The target is an endonuclease/exonuclease/phosphatase domain-containing protein from Strongyloidea: MMTICTFNARTLAAKASIEDLMMQARKIRYDVIGLTETRRHRPLSATFDTGEELFLGTCDSRGVGGGGVLVNTNLAMNIDFFEQLTTRIGRLRLRRCGSTPAVTVFIAYAPTSSYDEDEI

The starting design is a 69-residue minibinder: MFIEIDAKNRVLVINGKKVELPESDSEEEFAEQLKKAIEEVLGEPVIVLLISPKDEGKFIRFKVDPKLN

This is the structural model for those sequences.
Amino acid sequence: MMTICTFNARTLAAKASIEDLMMQARKIRYDVIGLTETRRHRPLSATFDTGEELFLGTCDSRGVGGGGVLVNTNLAMNIDFFEQLTTRIGRLRLRRCGSTPAVTVFIAYAPTSSYDEDEI
Amino acid sequence: MFIEIDAKNRVLVINGKKVELPESDSEEEFAEQLKKAIEEVLGEPVIVLLISPKDEGKFIRFKVDPKLN
């Protein structure tokens, strides 16, 4: 069993916003957190002293979107890759480790019925 | 790989293949339909996390069994 979370950030472009994310994340139980709205123009990969791995992608030219993932320490060595397929869709691959099967996680930022996005 | 999701029109495009998705009454149902469509095209199990603009500032947590989907 994996505990997976989603979090739609306002921004993860500033160090303070990332620090706030980590403070909140450490208060909950999770294995993987899917992130969106990083609003970053450059990607970021970070390893924290406590062992978490953070991957943040980029927004589009309008400053919209940007996907990412935060992986807790217990799964950090299982990370195969994170890739941003579009500014609104990311993919995380966790490799097999022992009895834990390989996992592919798609993180999609998409309006449903309430928002008038024409495309994603 | 190439992937696009048009949630308004309930269409998935993956590697040039266009898949129309059934109507759904909730974001959870739509996410499940996306999962099934992606799995059918790719031939392997996946997890789909759907994040909506109205979920800003919220952690939404759930449990997934990687072996069962």
């Amino acid at each position: 069993m994996m505990t997976i979370c989603t979090f739609n950030a306002r921004t993860l472009a500033a160090k303070a916003s990332i620090e706030d994310l980590m403070m909140q994340a450490r208060k909950i139980r999770y294995d993987v957190i899917g992130l969106t709205e990083t609003r970053r123009h450059r990607p970021l990969s970070a390893t924290f002293d406590t062992g978490e791995e953070l991957f943040l992608g980029t927004c589009d030219s309008r400053g919209v979107g940007g996907g990412g993932v935060l992986v807790n320490t217990n799964l950090a060595m299982n990370i195969d890759f994170f890739e941003q397929l579009t500014t609104r869709i990311g993919r995380l691959r966790l490799r097999r480790c022992g009895s834990t099967p390989a996992v592919t996680v798609f993180i999609a930022y998409a309006p449903t019925s309430s928002y008038d996005e024409d495309e994603i | 790989m190439f992937i696009e999701i048009d949630a308004k029109n309930r269409v998935l495009v993956i590697n040039g293949k266009k898949v129309e998705l059934p109507e759904s009454d909730s974001e959870e149902e739509f996410a499940e339909q996306l999962k099934k469509a992606i799995e059918e095209v790719l031939g392997e199990p996946v997890i789909v996390l759907l994040i909506s603009p109205k979920d800003e500032g919220k952690f939404i947590r759930f449990k997934v069994d990687p072996k069962l989907n």

The site centres on two target strands. Binder strand 4 pairs through backbone hydrogen bonds with the target segment T104 to A110, while binder strand 5 and its preceding loop pair with target M2 to N8. Binder strand 1 and helix 1 cover a hydrophobic patch formed by target L85, I89 and F106.

Every structure described here, like every gain, loss or tie, is computed rather than measured. Each variant is compared with the parent sequence, the best design up to that point.

## Variant 1: I47V and V48E

Both mutations lie in binder strand 4. I47 rests against target I4, V103 and V105 and pairs with the backbone of T104 and F106, while binder V48 only grazes target F106. The variant ranks far lower and is discarded. The model cannot place it reliably, so its contacts are unknown. A charge beside the hydrophobic patch may be costly, but the shorter valine could also contribute.

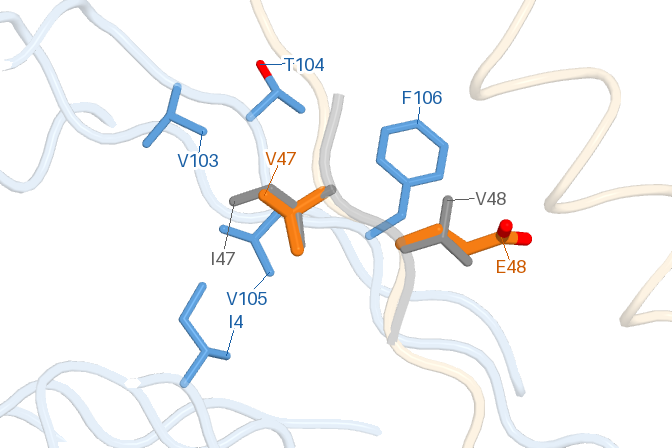
I47V and V48E near target I4 and V103 to F106, with old side chains gray, new ones orange and target residues blue. These views use one predicted model apiece and draw its polar contacts as dashes; the text goes by what most predictions agree on, which may be fewer bonds.

## Variant 2: L42F and K67Q

L42, in binder helix 1, touches target F106, and K67, in the binder's tail, touches target P101. The modelled interface deteriorates. Both replacements keep those partners, although binder D65 loses target M1. The contacts offer no clear explanation, and the parent sequence stays.

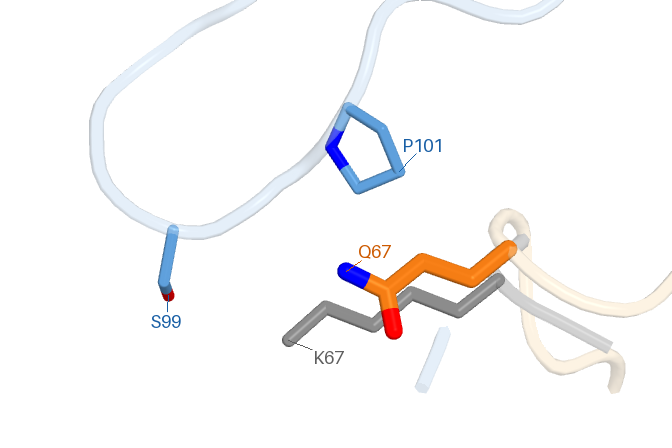
K67Q beside target S99 and P101.

## Variant 3: L42W and G57Y

Tryptophan replaces the leucine against target F106, and tyrosine replaces a loop glycine whose backbone bonds to that of target N8. By the model, this variant is far less likely to bind, and no dependable arrangement emerges. Either ring might crowd the interface, and glycine may permit a loop shape that tyrosine resists. Neither mutation is kept.

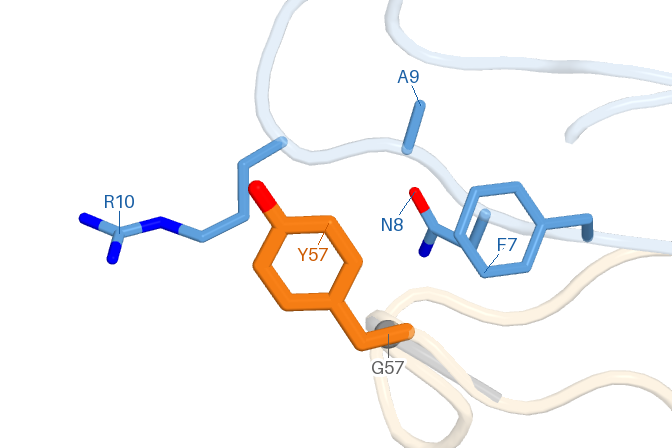
G57Y beside target F7, N8, A9 and R10.

## Variant 4: I51S and K63E

In binder strand 4, I51 contacts target T6, N8, L35, T36 and Y109. In strand 5, K63 merely brushes target M1 to T3. The modelled interaction gets stronger, and this variant becomes the parent sequence.

S51 preserves the backbone pairing and hydrogen-bonds to target T36. E63 hydrogen-bonds to target T3 and forms a salt bridge with target R29. Both plausibly suit their polar surroundings, but their contributions cannot be separated.

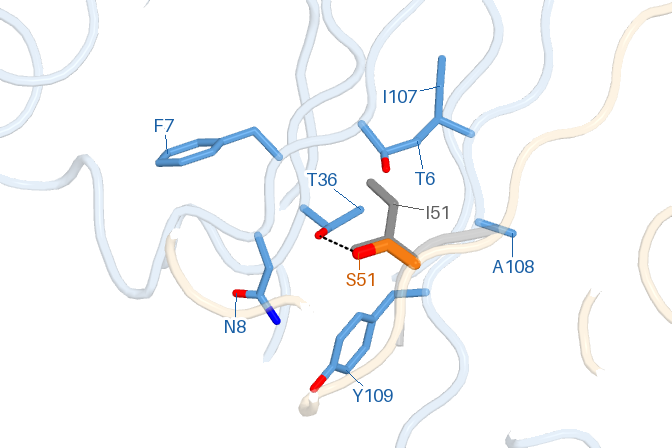
I51S among target T6, N8, T36 and Y109.

## Variant 5: S52D and K54S

In the binder loop after strand 4, S52 makes a backbone hydrogen bond to target N8, and K54 has no lasting target contact. The ranking is essentially unchanged, so the parent sequence stands. D52 keeps the bond and reaches target P111, while S54 remains free. A bond made through the backbone can probably survive various side chains.

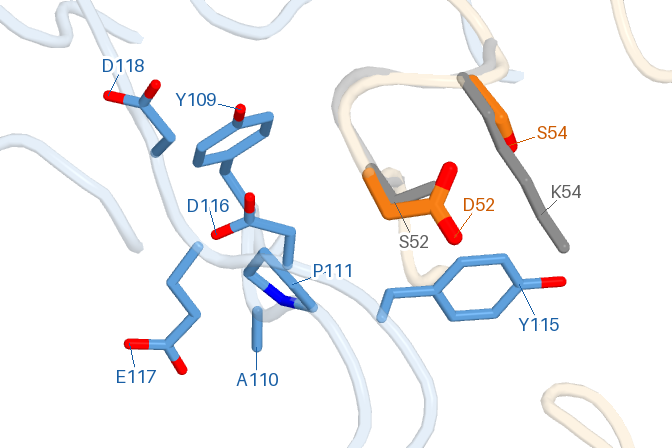
S52D and K54S with target Y109 to P111 and Y115 to D118.

## Variant 6: R10A and F62L

Binder R10, in strand 2, makes no steady contact with the target. F62, in strand 5, pairs with the backbone of target I4. The modelled interface deteriorates sharply, and both mutations are dropped. L62 keeps the pairing and A10 stays out of contact, but binder E63 loses its salt bridge to target R29. Either original residue may help support the binder's own fold.

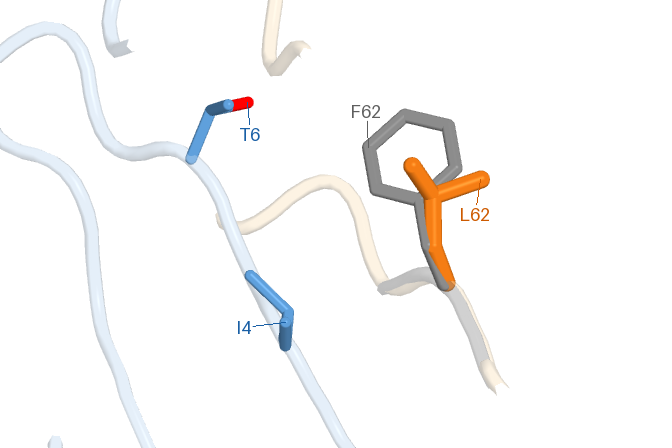
F62L beside target I4 and T6.

## Variant 7: L50K and K58S

L50, in binder strand 4, lies against target A108, while loop residue K58 skims target T6 to N8. This pair ranks lower and is set aside. K50 touches target A110 instead, and S58 remains peripheral. Placing a charge on a nonpolar surface is a possible cause, though the serine may matter too.

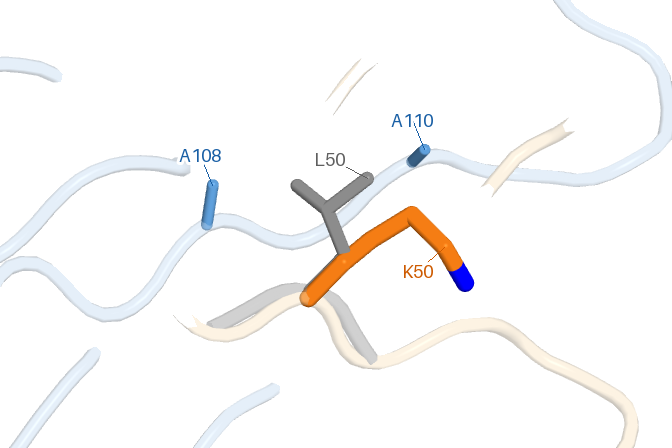
L50K beside target A108 and A110.

## Variant 8: S52M and E56S

Binder S52 bonds through its backbone to target N8. E56, in the same loop, touches target N8 and forms a salt bridge with target R10. The modelled interaction holds steady, and the parent sequence is retained. M52 adds contact with target A110, and S56 hydrogen-bonds to target R10. The salt bridge is apparently either dispensable or offset by these contacts.

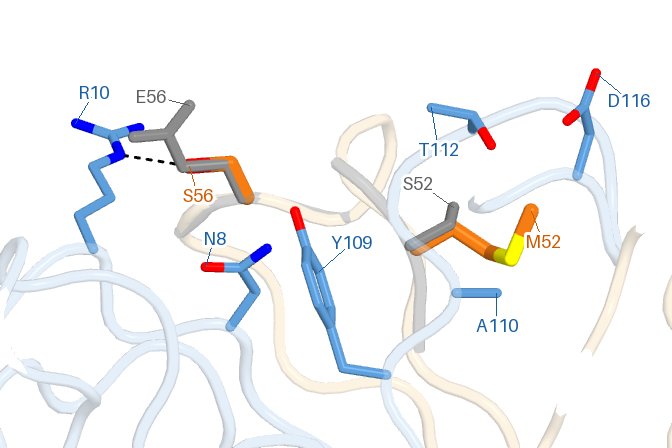
S52M and E56S near target N8, R10 and A110.

## Variant 9: S51T

Binder S51 hydrogen-bonds to target T36 and pairs with the backbone of target A108 and A110. With threonine here, the modelled interface improves, and the mutation joins the parent sequence.

T51 keeps those bonds and regains contact with target T6 and N8, which the original isoleucine touched. Threonine probably combines the advantages of its predecessors: a hydroxyl for the polar partner, and a branched shape that fills space and suits a strand.

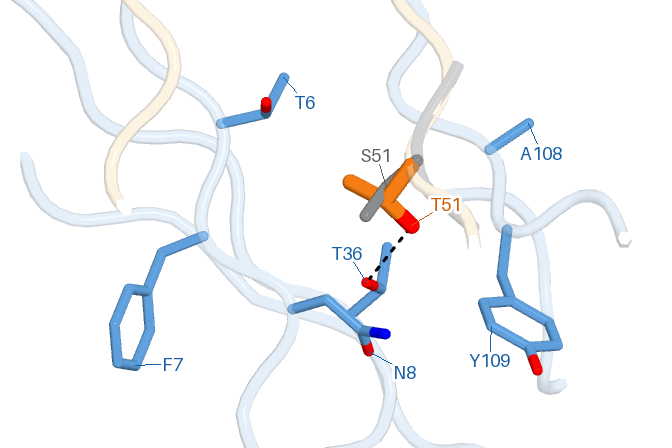
S51T among target T6, N8, T36 and A108.

## Variant 10: F30L and V46Y

F30, in binder helix 1, has no persistent target contact. V46, just before strand 4, sits against target T104 and F106. The modelled interaction gets much weaker, and the variant is rejected.

The binder shifts position. Y46 keeps the same partners and L30 meets target I89 and A110, but binder M1 loses target L85, R91 and F106. The bulky tyrosine may be forcing the rearrangement.

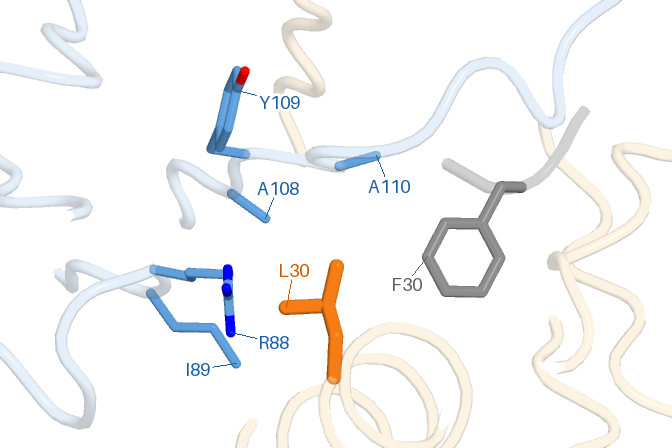
F30L near target I89 and A110, with the old binder superimposed on the new pose.

## Variant 11: E23K

This mutation reverses the charge of a binder loop residue with no regular target partner. The variant ranks about level with the parent sequence and is not adopted. K23 only brushes target E117. Opposite charges probably gain little from such a glancing encounter.

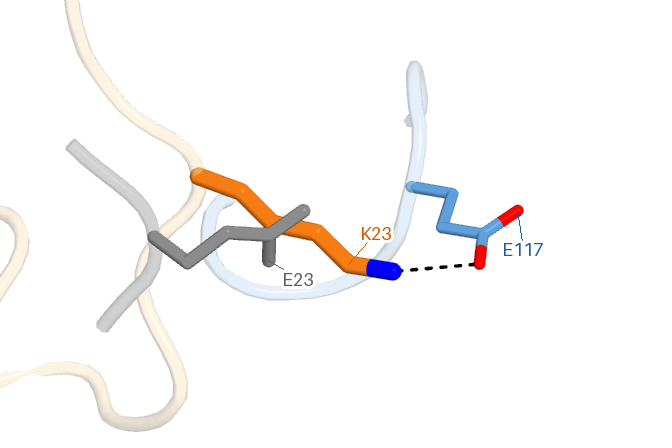
E23K near target E117.

## Variant 12: L49Y

L49, in binder strand 4, touches target I4, T6 and I107 and pairs with the backbone of F106 and A108. By the model, binding is about as likely as before. Y49 preserves all these contacts, suggesting room for a ring but no advantage in having one. The parent sequence keeps leucine.

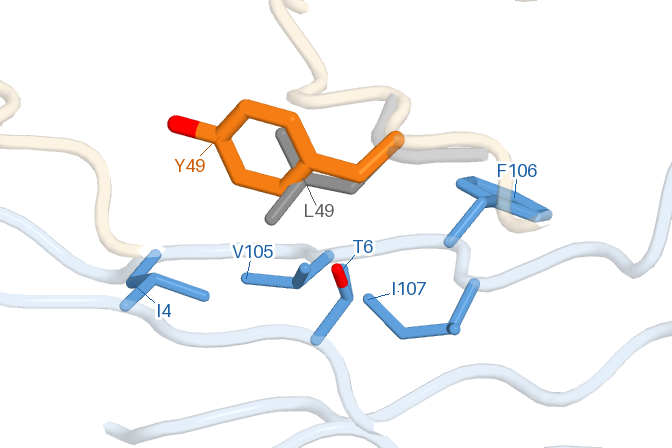
L49Y against target I4, T6 and I107.

## Variant 13: I5L and E28S

I5, in binder strand 1, contacts target I89, whereas E28, in helix 1, has no stable target contact. The variant ranks higher and becomes the parent sequence.

L5 only grazes target I89 and A110, and S28 remains out of contact, so direct contacts do not explain the gain. Elsewhere, binder A7, F30 and L42 pick up target A110, T112 and F106, respectively, while strand 4 loses some packing. Either mutation may subtly change how the binder settles.

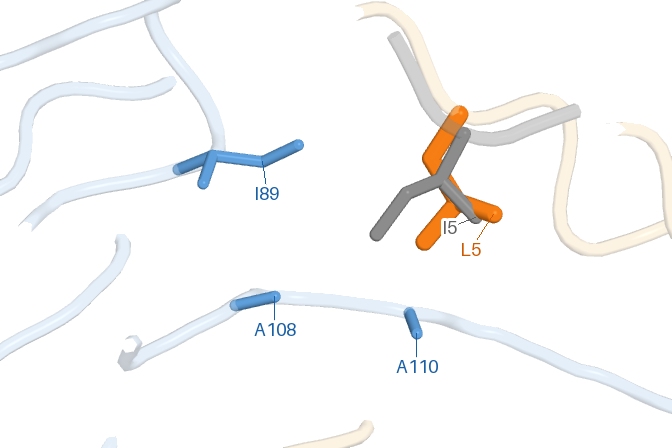
I5L near target I89, A108 and A110.

## Variant 14: I3L and E23K

Binder I3, in strand 1, lies against target L85 and I89, and loop residue E23 has no steady partner. The modelled interface neither improves nor deteriorates appreciably, leaving the parent sequence in place. L3 retains only target L85, and K23 stays free. Binder L5 now covers target I89, which may compensate.

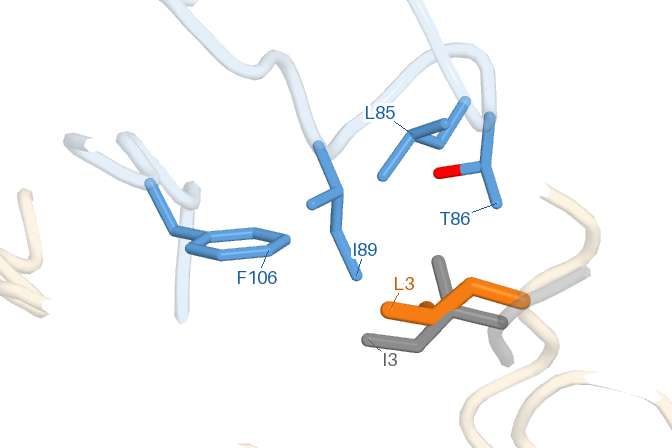
I3L near target L85, T86, I89 and F106.

## Variant 15: E56L and V64W

Binder E56 touches target R10. V64, in strand 5, contacts target I4 and pairs with the backbone of target M2. The result is a weaker modelled interaction, and neither mutation is retained.

L56 touches target N8 and R10. W64 trades target I4 for side-chain contact with M2 and V103, and binder P66 loses target M1 and M2. The large ring may displace the tail, although losing the acid near an arginine could also count.

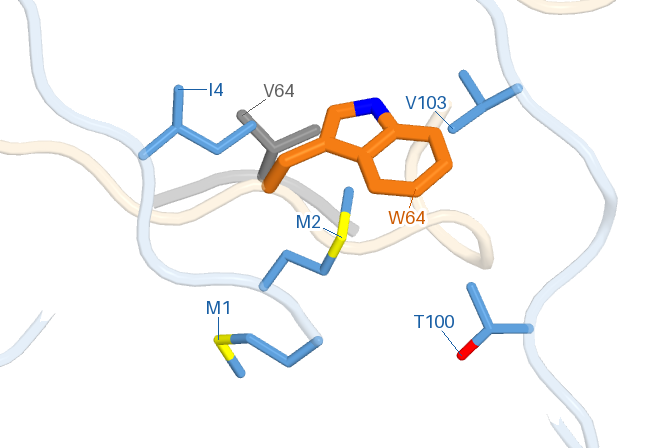
V64W among target M1, M2, I4 and V103.

## Variant 16: F59Q and R61D

Binder loop residue F59 nestles among target F7, L21, Q24, I28 and I33. R61, in strand 5, touches target T3 and C5, close to the like charge of target R29. The variant ranks far lower and is discarded.

The binder shifts, with Q59 moving to target T3, C5 and the R29 backbone, and D61 to target M1 and T3. No salt bridge appears for D61. Losing the ring from a largely hydrophobic pocket is a likely cause, though it is not tested alone.

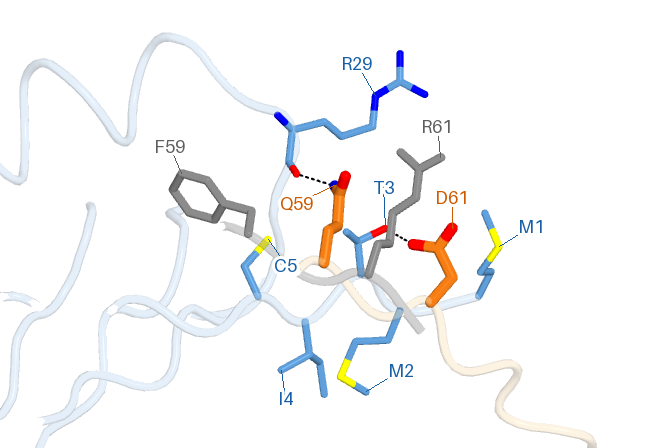
F59Q and R61D near target M1 to C5 and R29, with the old binder superimposed on the new pose.

## Variant 17: V48I and E56K

V48, in binder strand 4, has marginal contact with target F106, and binder E56 rests on target R10. Binding becomes less likely by the model, so the parent sequence stays. I48 now sits against target F106, while K56 keeps target R10 and approaches target R39. Repulsion between positive charges may outweigh the added packing.

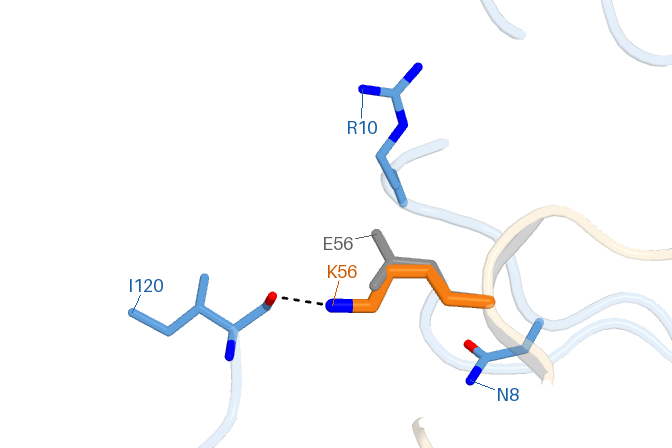
E56K near target N8, R10 and I120.

## Variant 18: F30L and V46I

Binder F30 now touches target T112, and V46 still contacts target T104 and F106. The modelled interaction is about as strong as before, and the pair is not adopted. L30 only skims target A110 and T112, while I46 keeps both partners. Tolerance of F30L here points to tyrosine as the problem in variant 10, although the parent sequences differ.

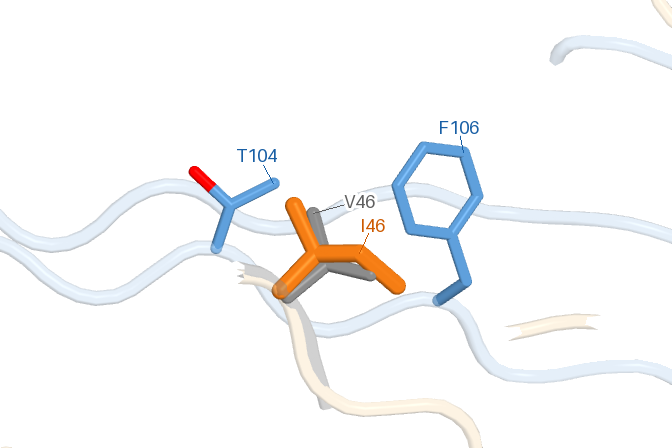
V46I against target T104 and F106.

## Variant 19: E56D and D65A

Both are binder loop positions, with E56 touching target R10 and D65 touching target M1. The modelled interface deteriorates, and the parent sequence stands. D56 forms a salt bridge with target R10, but A65 scarcely reaches target M1, and binder P66 loses target M1 and T100. A looser tail may cost more than the salt bridge supplies.

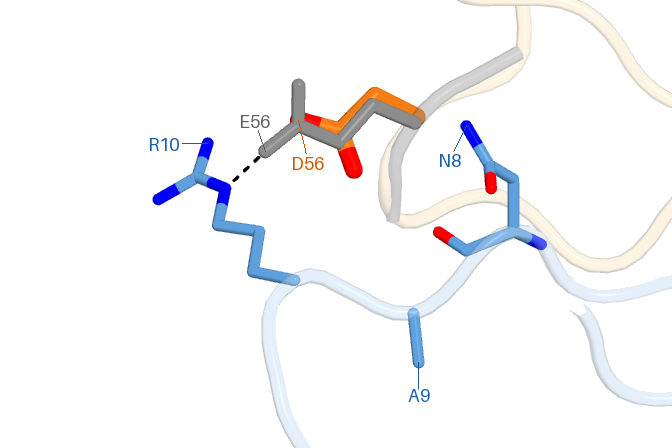
E56D beside target N8, A9 and R10.

## What this target wants from a binder

The best design is variant 13, which carries I5L, E28S, I51T and K63E relative to the start: MFIELDAKNRVLVINGKKVELPESDSESEFAEQLKKAIEEVLGEPVIVLLTSPKDEGKFIRFEVDPKLN

It ranks far higher than the starting design, and its interface is predicted with confidence.

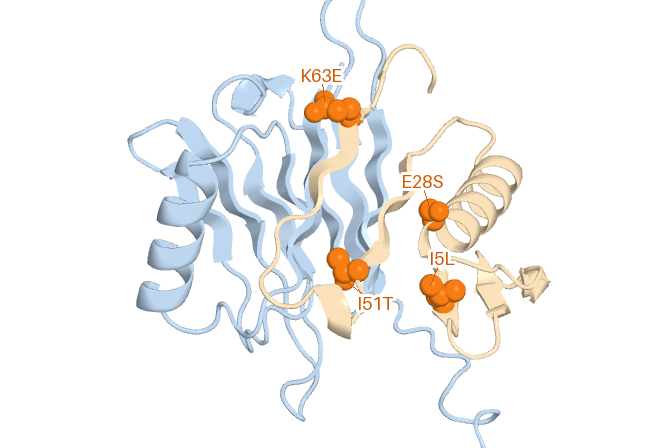
The final complex, with the target pale blue, the binder pale orange and side chains that differ from the start as orange spheres.

The predictions favor a binder that pairs with both target strands, through binder positions 47, 49 and 51 on one side and 60, 62 and 64 on the other. The clearest side-chain preference is threonine at 51, which both packs and hydrogen-bonds to target T36. Position 49 accepts leucine or tyrosine.

The other preferences are less certain, because they come from paired mutations. The predictions favor keeping binder F59 in its hydrophobic pocket, I47 and L50 along strand 4, and a compact, branched side chain at 46, with nonpolar residues covering target L85, I89 and F106. They also favor glutamate at binder position 63, facing target T3 and R29, and retaining binder G57, F62, V64 and D65.

Changes to avoid, by the model, include aromatic rings at binder positions 42, 46, 57 and 64, charges at 48 and 50, a polar replacement at 59, and lysine at 56 near the target's arginines.